Substitutions at a nanobody interface with a Sinomicrobium DUF6876 protein

The site on this DUF6876 domain-containing protein from Sinomicrobium posed a mixed chemical problem. Aromatic and aliphatic side chains lay among charged residues and loop backbone, so a binder had to cover nonpolar surface without leaving polar groups short of partners. All structures and changes in binding described here were computed from predicted interfaces, and none was measured.

Target sequence: MEVALQYQSVETKNKTVRRRIEAFQSSGKLYLHPDFPFYYTDGVRYVVSLFEADGLLKDMAMQAFALSGEENFICIHLCRNRVDDRWVQYSKRSGELLKKGRISVGLPLEPGTSICFYFIGRTLILPTEF

Starting nanobody sequence: EVQLVESGGGLVQPGGSLRLSCAASGFTEPADFEYWVRQAPGKGLEWVATIEVPEGKLYYVDSVKGRFTISRDNAKKSLYLQMNSLRAEDTAVYYCAREPVIINYRGIRLTYSTYRGQGTLVTVSS

This is the structural model for those sequences.
């Protein structure tokens, strides 16, 4: 059935994306963003390319920078629940929630899961690249 | 030992201009960026402008584009912010800042400290 095959294809694609995200290792290569001065990795570049969302990368970095204050390590989670609510969370390394905001972009995530980024010293990275 | 000293703040009418200066001393390590942030009364820090050292690429928050100009005198190691067409919402304490870059053993750029001066107050009032 076309609907069943299409659903299976989306689920398989989401699992493949998650496996690729988790496989990234630091290459030592950093990219400098043209509109806000921060660096990001190959892994971050890949993940953000999946969202088809203008400005998401810069917005995350600017928000994390504003929240850093004395804290030099911000955790960022892009989250999706079962009813397709989507949001971003900014927290300290300890887990203390600093800010939560809704987002409207599609996420290539299984429902009930998230993607994590670290923002450290003006560098946005995936945890596997840390 | 390390020191950043801001100056040039004051009271000015809307539409007026001010030039902020930042003198830096005691730094032995290079930085990729020098920048201005501001804090309005009762608000959090807001990034204003950044200059990439030494290449000179300039970055501005949208609210100040076309009105503010960041610049640097490399010989004097001084950072400047020329503020034109000032508005009431520009009222804040302005801080210059410098972030030294540390590369960890995995080749990841880290900046684990931010240096800021005491700030200089800019008040834009009718």
């Amino acid at each position: 059935m076309e609907v069943a095959l299409q659903y299976q294809s989306v689920e398989t694609k989401n699992k493949t994306v998650r496996r690729r995200i988790e496989a990234f290792q630091s290459s030592g290569k950093l990219y400098l963003h043209p509109d806000f001065p921060f660096y990001y990795t190959d892994g971050v570049r890949y993940v953000v390319s999946l969202f088809e969302a203008d400005g998401l990368l810069k917005d995350m970095a600017m928000q994390a920078f504003a929240l850093s204050g004395e804290e030099n390590f911000i955790c960022i989670h892009l989250c999706r629940n079962r009813v397709d609510d989507r949001w971003v969370q900014y927290s300290k390394r300890s887990g203390e929630l600093l800010k939560k905001g809704r987002i409207s972009v599609g996420l290539p995530l299984e429902p009930g899961t998230s993607i994590c980024f670290y923002f450290i010293g003006r560098t946005l990275i995936l945890p596997t690249e840390f | 030992e390390v020191q950043l000293v801001e100056s040039g703040g004051g009271l000015v009418q809307p539409g007026g201009s001010l030039r902020l200066s930042c003198a830096a001393s005691g730094f032995t390590e290079p930085a990729d960026f020098e920048y201005w942030v501001r804090q309005a009364p009762g608000k959090g820090l807001e990034w204003v402008a950044t200059i990439e050292v030494p290449e000179g690429k300039l970055y501005y928050v949208d609210s100040v584009k076309g009105r503010f100009t960041i610049s640097r005198d490399n010989a004097k190691k001084s950072l400047y912010l020329q503020m034109n067409s000032l508005r009431a919402e520009d009222t804040a304490v302005y801080y210059c800042a410098r972030e030294p870059v540390i590369i960890n053993y995995r080749g990841i750029r880290l900046t684990y400290s931010t240096y800021r001066g005491q700030g200089t107050l800019v008040t834009v009032s009718s």

Residues were numbered sequentially along each chain, without an antibody scheme. Initially, binder F33, W47, T50 and Y59 gathered around target P37, binder E99 paired with target R122, and a later stretch of CDR3 reached target S26, T123 and F130. Each variant was made from, and compared with, the best design so far.

Variant 1, K57V/I108L, ranked worse than the starting design and was dropped. In CDR2, K57 had hydrogen-bonded to the backbone of target P34, while I108 in CDR3 had rested against target S26 and I125. Valine cannot form a side-chain hydrogen bond, and leucine branches differently from isoleucine, but the variant could not be placed reliably and neither substitution could be singled out.

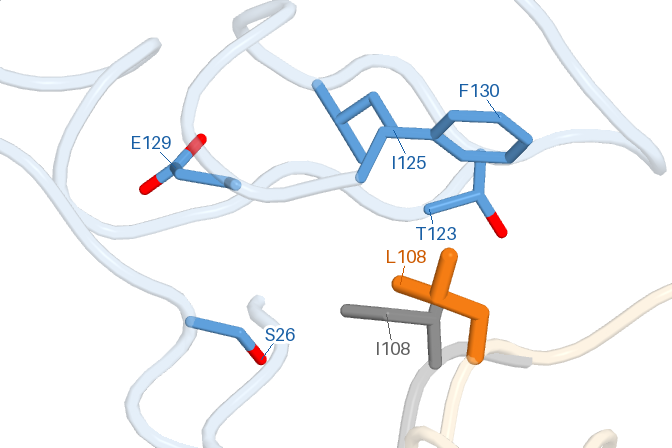
Binder substitution I108L, with the old side chain in gray, the new one in orange and target S26, T123, I125, E129 and F130 in blue. Each close-up shows one of several predicted models, with close polar atoms joined by dashes; the discussion ignores those that don't recur across predictions.

With D32L/E99D, variant 2 ranked far better and became the best design so far. In CDR1, position 32 exchanged a hydrogen bond to target Y39 for nonpolar contact with it, and binder E52 now supplied a hydrogen bond to that tyrosine. In CDR3, the shorter D99 kept the salt bridge to target R122. Leucine plausibly suited the aromatic ring, and aspartate the distance to the arginine, although their contributions were not separated.

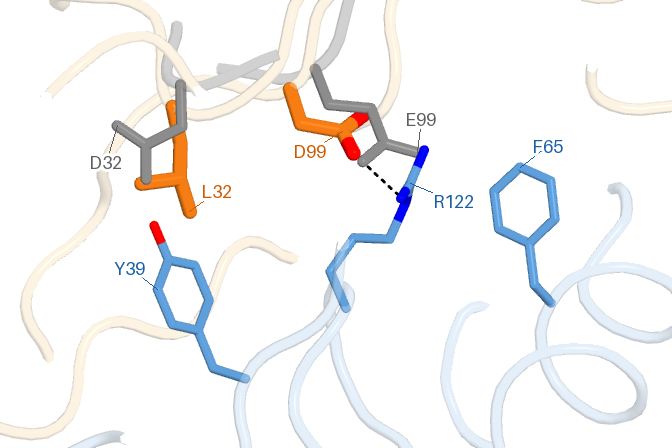
Binder substitutions D32L/E99D with target Y39, F65 and R122.

Variant 3, F33Q/E52I, left the ranking about unchanged and was not retained. F33 in CDR1 had lain against target L32, P37, Y39 and R122, whereas glutamine only grazed P37 and R122. In CDR2, I52 contacted target L32 and P37, and the hydrogen bond to target Y39 passed from binder position 52 to E55. These replacements may have offset the loss of the ring.

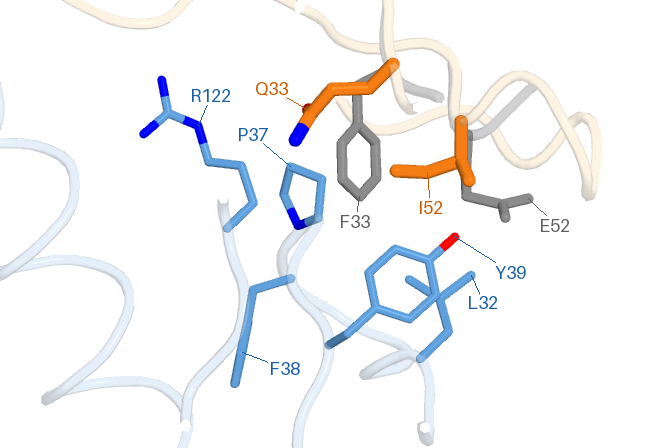
Binder substitutions F33Q/E52I beside target L32, P37, F38, Y39 and R122.

In variant 4, F33Y, the modelled interface deteriorated sharply, and phenylalanine was kept. No dependable complex was predicted. Tyrosine adds only a hydroxyl, which suggested that the space bounded by target L32, P37, Y39 and R122 could not accept a polar extension of a rigid ring, even though it had accommodated flexible glutamine.

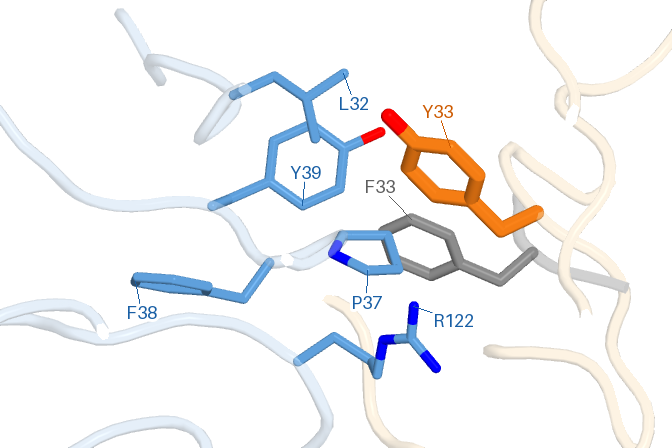
Binder substitution F33Y among target L32, P37, F38, Y39 and R122.

Variant 5 carried G107V in CDR3 and ranked far worse, so it was discarded. The glycine had made only marginal contact with target G28, and the variant's placement was uncertain, so contacts did not explain the result. Glycine permits backbone angles that are unfavorable for valine, and the loop may have depended on them.

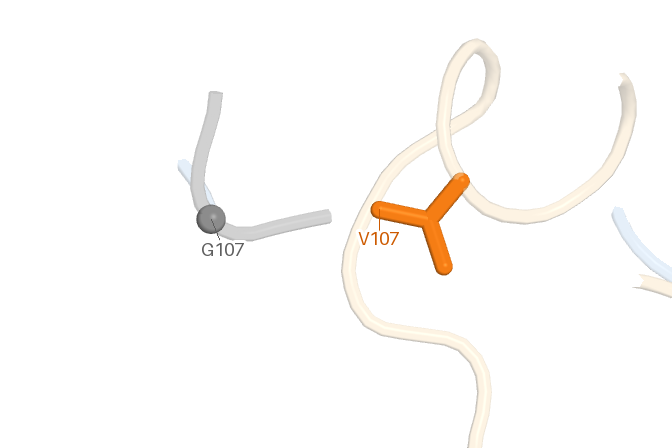
Binder substitution G107V, laid onto the earlier design's pose, with no target residue near enough to be drawn.

Variant 6, E52Y/Y59I, ranked far worse and was set aside. Y52 still met target L32 and hydrogen-bonded to target Y39. Also in CDR2, Y59 had spanned target L32 and P34 through P37 and hydrogen-bonded to the backbone of target H33, but isoleucine reached only D35 and P37. Reduced coverage of this loop was a likely cause, though the bulkier residue at 52 may have contributed.

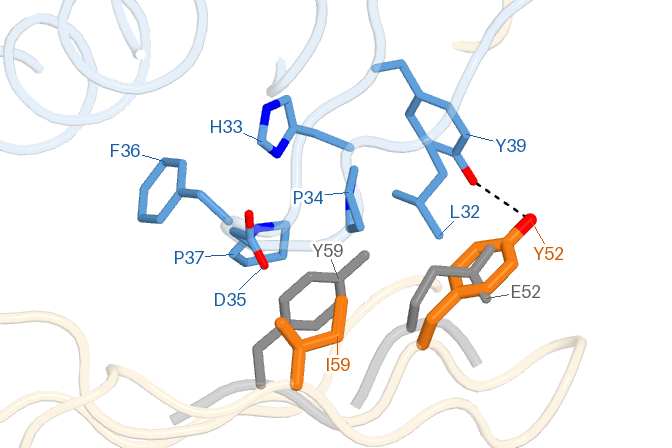
Binder substitutions E52Y/Y59I with target L32 through P37 and Y39.

With Y112L in variant 7, the modelled interface improved, and the substitution was carried forward. This CDR3 tyrosine had leaned on target I120 and bonded through its backbone to target N72, while leucine made no persistent target contact. Elsewhere, binder F33 gained target F38, and binder N104 and Y105 formed hydrogen bonds to the backbone of target E129 and F130, respectively, as binder R106 lost its bond to F130. The benefit therefore seemed indirect, perhaps arising from a resettled CDR3.

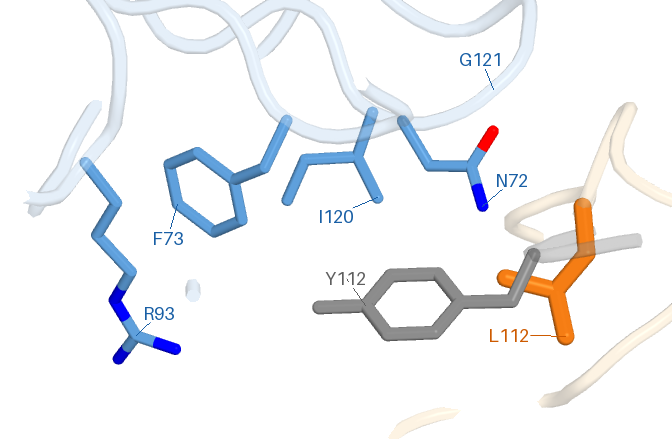
Binder substitution Y112L near target N72, F73, R93, I120 and G121.

Variant 8, Y59L, ranked worse and was not adopted. Leucine held on to target P37 but gave up target L32, D35 and F36, along with the hydrogen bond to the target H33 backbone. Hydrophobicity alone apparently could not replace the reach and hydroxyl of tyrosine.

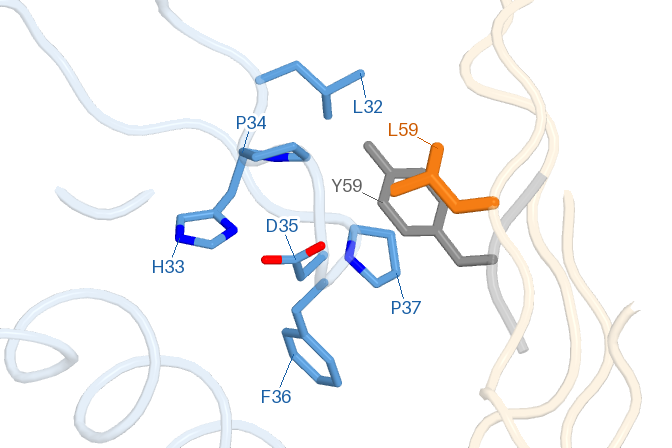
Binder substitution Y59L alongside target L32 through P37.

For variant 9, T50Y/Y59M, the modelled interface deteriorated greatly, and both substitutions were dropped. T50 in CDR2 had sat against target P37, which binder Y59 also contacted. The variant gave no trustworthy binding geometry. A large ring at 50 may have crowded the proline, and methionine lacked the hydroxyl for bonding to target H33, but either could have been responsible.

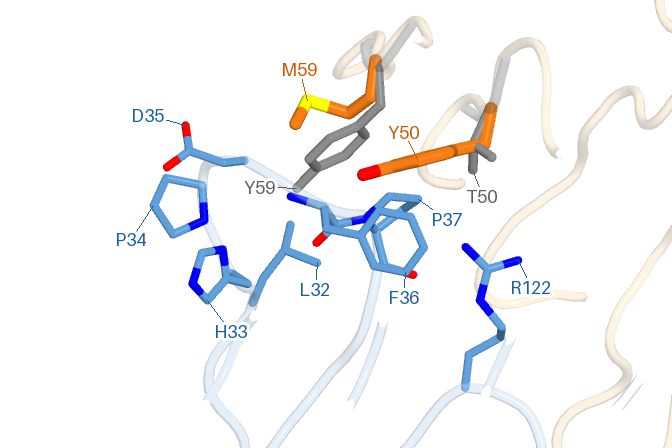
Binder substitutions T50Y/Y59M, laid onto the earlier design's pose, with target L32 through P37 and R122.

Variant 10, T111L, ranked far worse, leaving threonine in place. This CDR3 residue had contacted target G121 and shared a backbone-to-backbone hydrogen bond with it. Leucine touched target G121 and R122 but lost that bond, and binder F33 and E52 lost nonpolar contact with target F38 and Y39, respectively. The larger side chain probably disturbed the close pairing of the backbones.

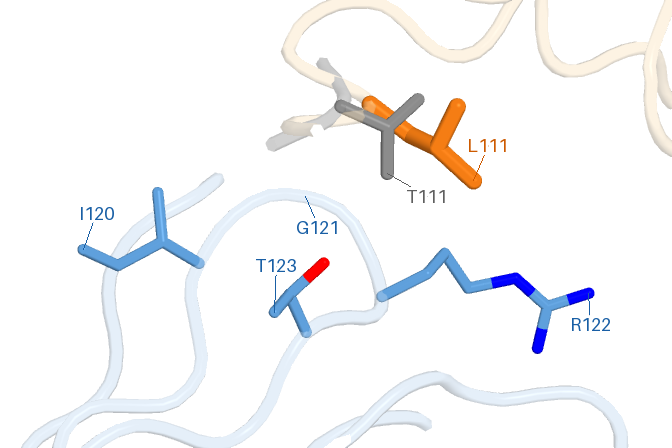
Binder substitution T111L with target I120, G121, R122 and T123.

K57L/L110D, variant 11, ranked far worse and went no further. Binder K57 had lain against target P34, and L110 in CDR3 against target T123 and I125. No reliable arrangement emerged for the variant. Stripping water from a carboxylate beside target I125 would be expected to be costly, although the loss of lysine, shared with variant 1, could also have mattered.

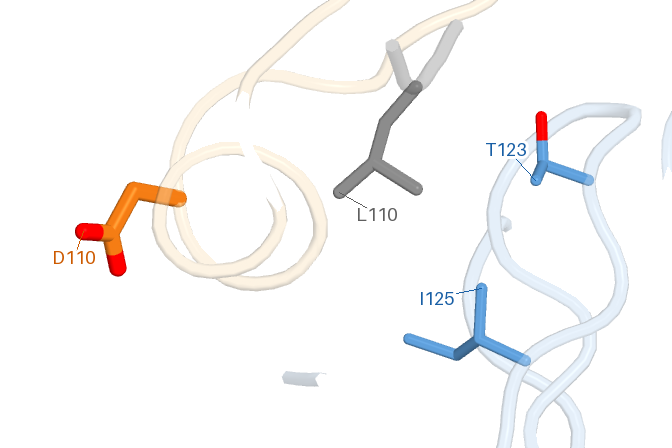
Binder substitution L110D, laid onto the earlier design's pose, with target T123 and I125.

Variant 12 introduced Y59I alone and ranked worse, so tyrosine stayed. Isoleucine preserved the contacts with target L32, D35, F36 and P37 but not the hydrogen bond to the target H33 backbone. Binder Y35 and W47 also parted from target F65. Since both leucine and isoleucine lost the H33 bond while covering the loop to different extents, that bond appeared to matter.

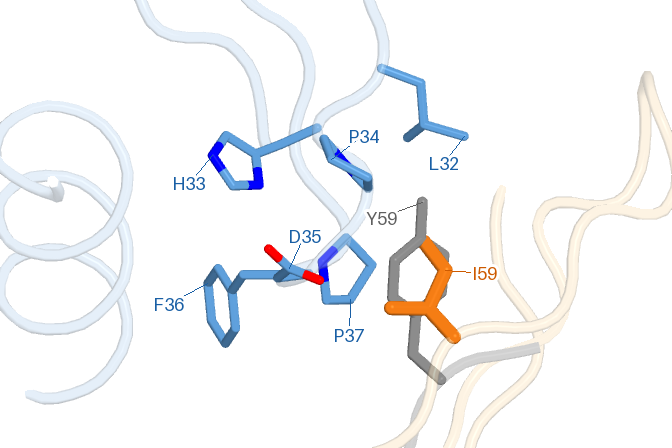
Binder substitution Y59I alongside target L32 through P37.

Variant 13, E52S/R109N, ranked about the same, and the best design so far stood. Serine gave up target Y39 and scarcely reached target L32, but binder E55 took over both contacts, including the hydrogen bond. In CDR3, R109 had contacted target L30 and bonded through its backbone to target T123, whereas asparagine only brushed them. Both positions seemed tolerant of these changes, with E55 probably compensating as in variant 3.

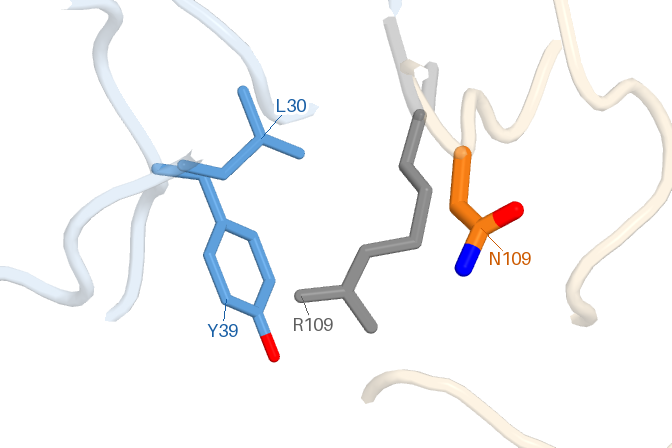
Binder substitution R109N near target L30 and Y39.

Variant 14, Y35F/Y105H, ranked better, and both substitutions were kept. In CDR1, F35 maintained contact with target F65 and added target R122, which also gained a hydrogen bond from binder T114. In CDR3, histidine lost the tyrosine's hydrogen bond to the target F130 backbone and most of its contact there. Removing the hydroxyl at 35 may have let the ring fit more closely against the arginine, but neither substitution was tested alone.

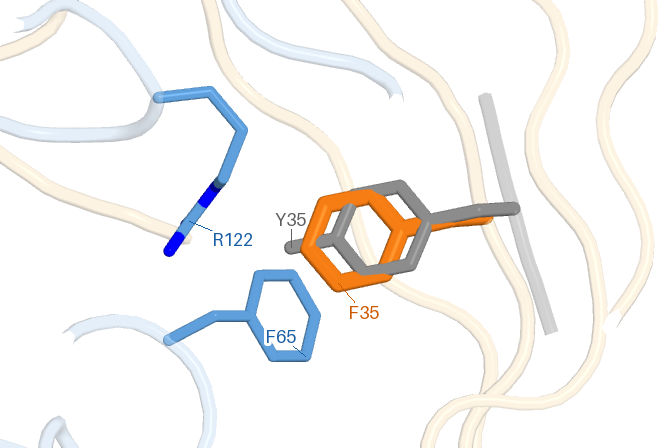
Binder substitution Y35F with target F65 and R122.

In variant 15, D99E/L112V, the modelled interface deteriorated severely, and the pair was rejected. E99 still formed the salt bridge to target R122, and V112 kept the backbone hydrogen bond that L112 by then made to target N72. The losses lay farther away, between binder F33 and target F38 and between binder R106 and the backbone of target S26 and T128. The longer acid may have displaced the binder, consistent with variant 2, or the β-branched valine may have altered CDR3.

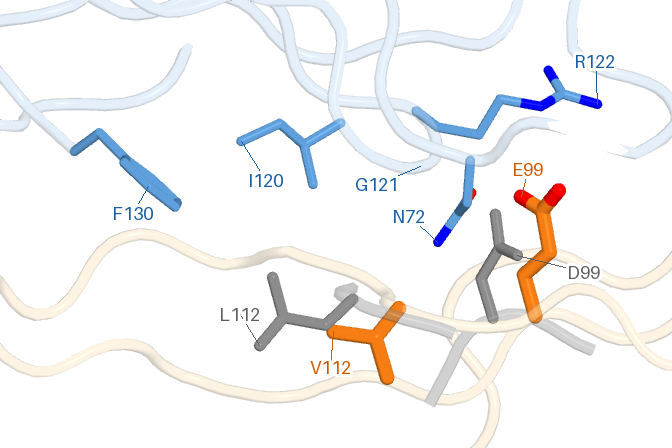
Binder substitutions D99E/L112V with target N72, I120, G121, R122 and F130.

Variant 16, R106N/I108M, ranked worse and was not kept. Binder R106 had hydrogen-bonded to the backbone of target S26 and T128 and lain along target E129, while asparagine merely contacted S26. At 108, methionine retained target L30 and T41 but traded G28 and E129 for I125. Asparagine was probably too short to bridge the backbone sites, though the methionine may have shared in the effect.

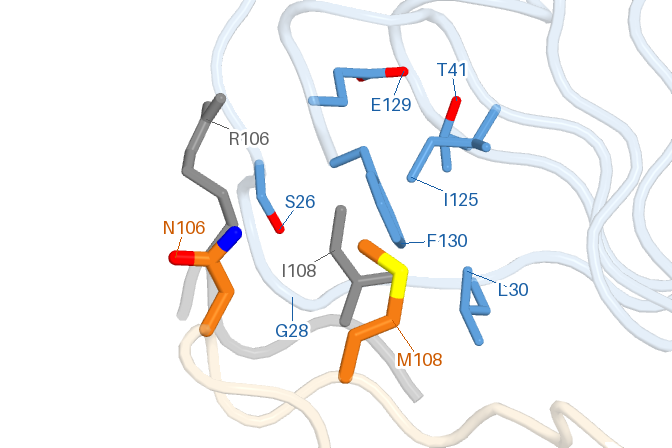
Binder substitutions R106N/I108M with target S26, G28, L30, T41, I125, E129 and F130.

The best design overall was variant 14, which carried D32L/Y35F/E99D/Y105H/Y112L. It ranked far better than the starting design, and its interface was predicted with confidence.

Final sequence: EVQLVESGGGLVQPGGSLRLSCAASGFTEPALFEFWVRQAPGKGLEWVATIEVPEGKLYYVDSVKGRFTISRDNAKKSLYLQMNSLRAEDTAVYYCARDPVIINHRGIRLTLSTYRGQGTLVTVSS

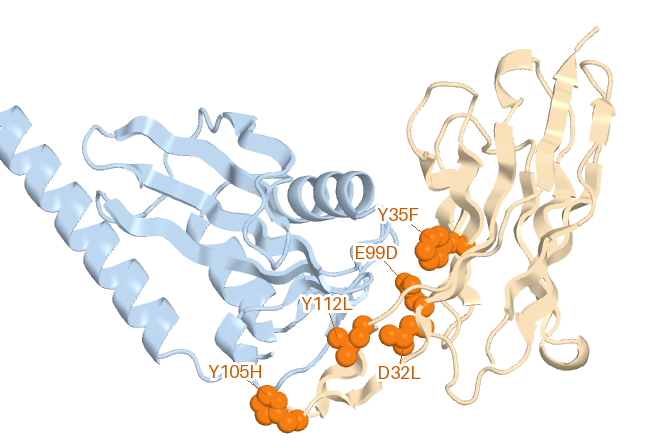
The whole final complex, with the target in pale blue, the binder in pale orange and side chains that differ from the start as orange spheres.

Taken together, the predictions favored nonpolar cover for target P37, Y39 and F65. On the binder, this meant leucine at 32 and phenylalanine at 33 and 35, supported by the unvaried framework residues V37 and W47. They also favored well-placed polar groups: tyrosine at 59 for the target H33 backbone, aspartate at 99 for target R122, arginine at 106 for target S26 and T128, and compact threonine at 111 beside target G121. Within CDR3, they preferred glycine at 107, branched aliphatic residues at 108 and 110, and leucine over tyrosine at 112. The preferences at 32, 35, 99, 106, 108 and 110 rested on paired substitutions and were less certain.

Binder positions 52 and 109 appeared more permissive, with E55 able to take over the hydrogen bond to target Y39. The predictions disfavored tyrosine at binder position 33, aliphatic residues at 59, valine at 107 and leucine at 111, as well as combinations that enlarged T50, replaced K57 or put an acid at 110.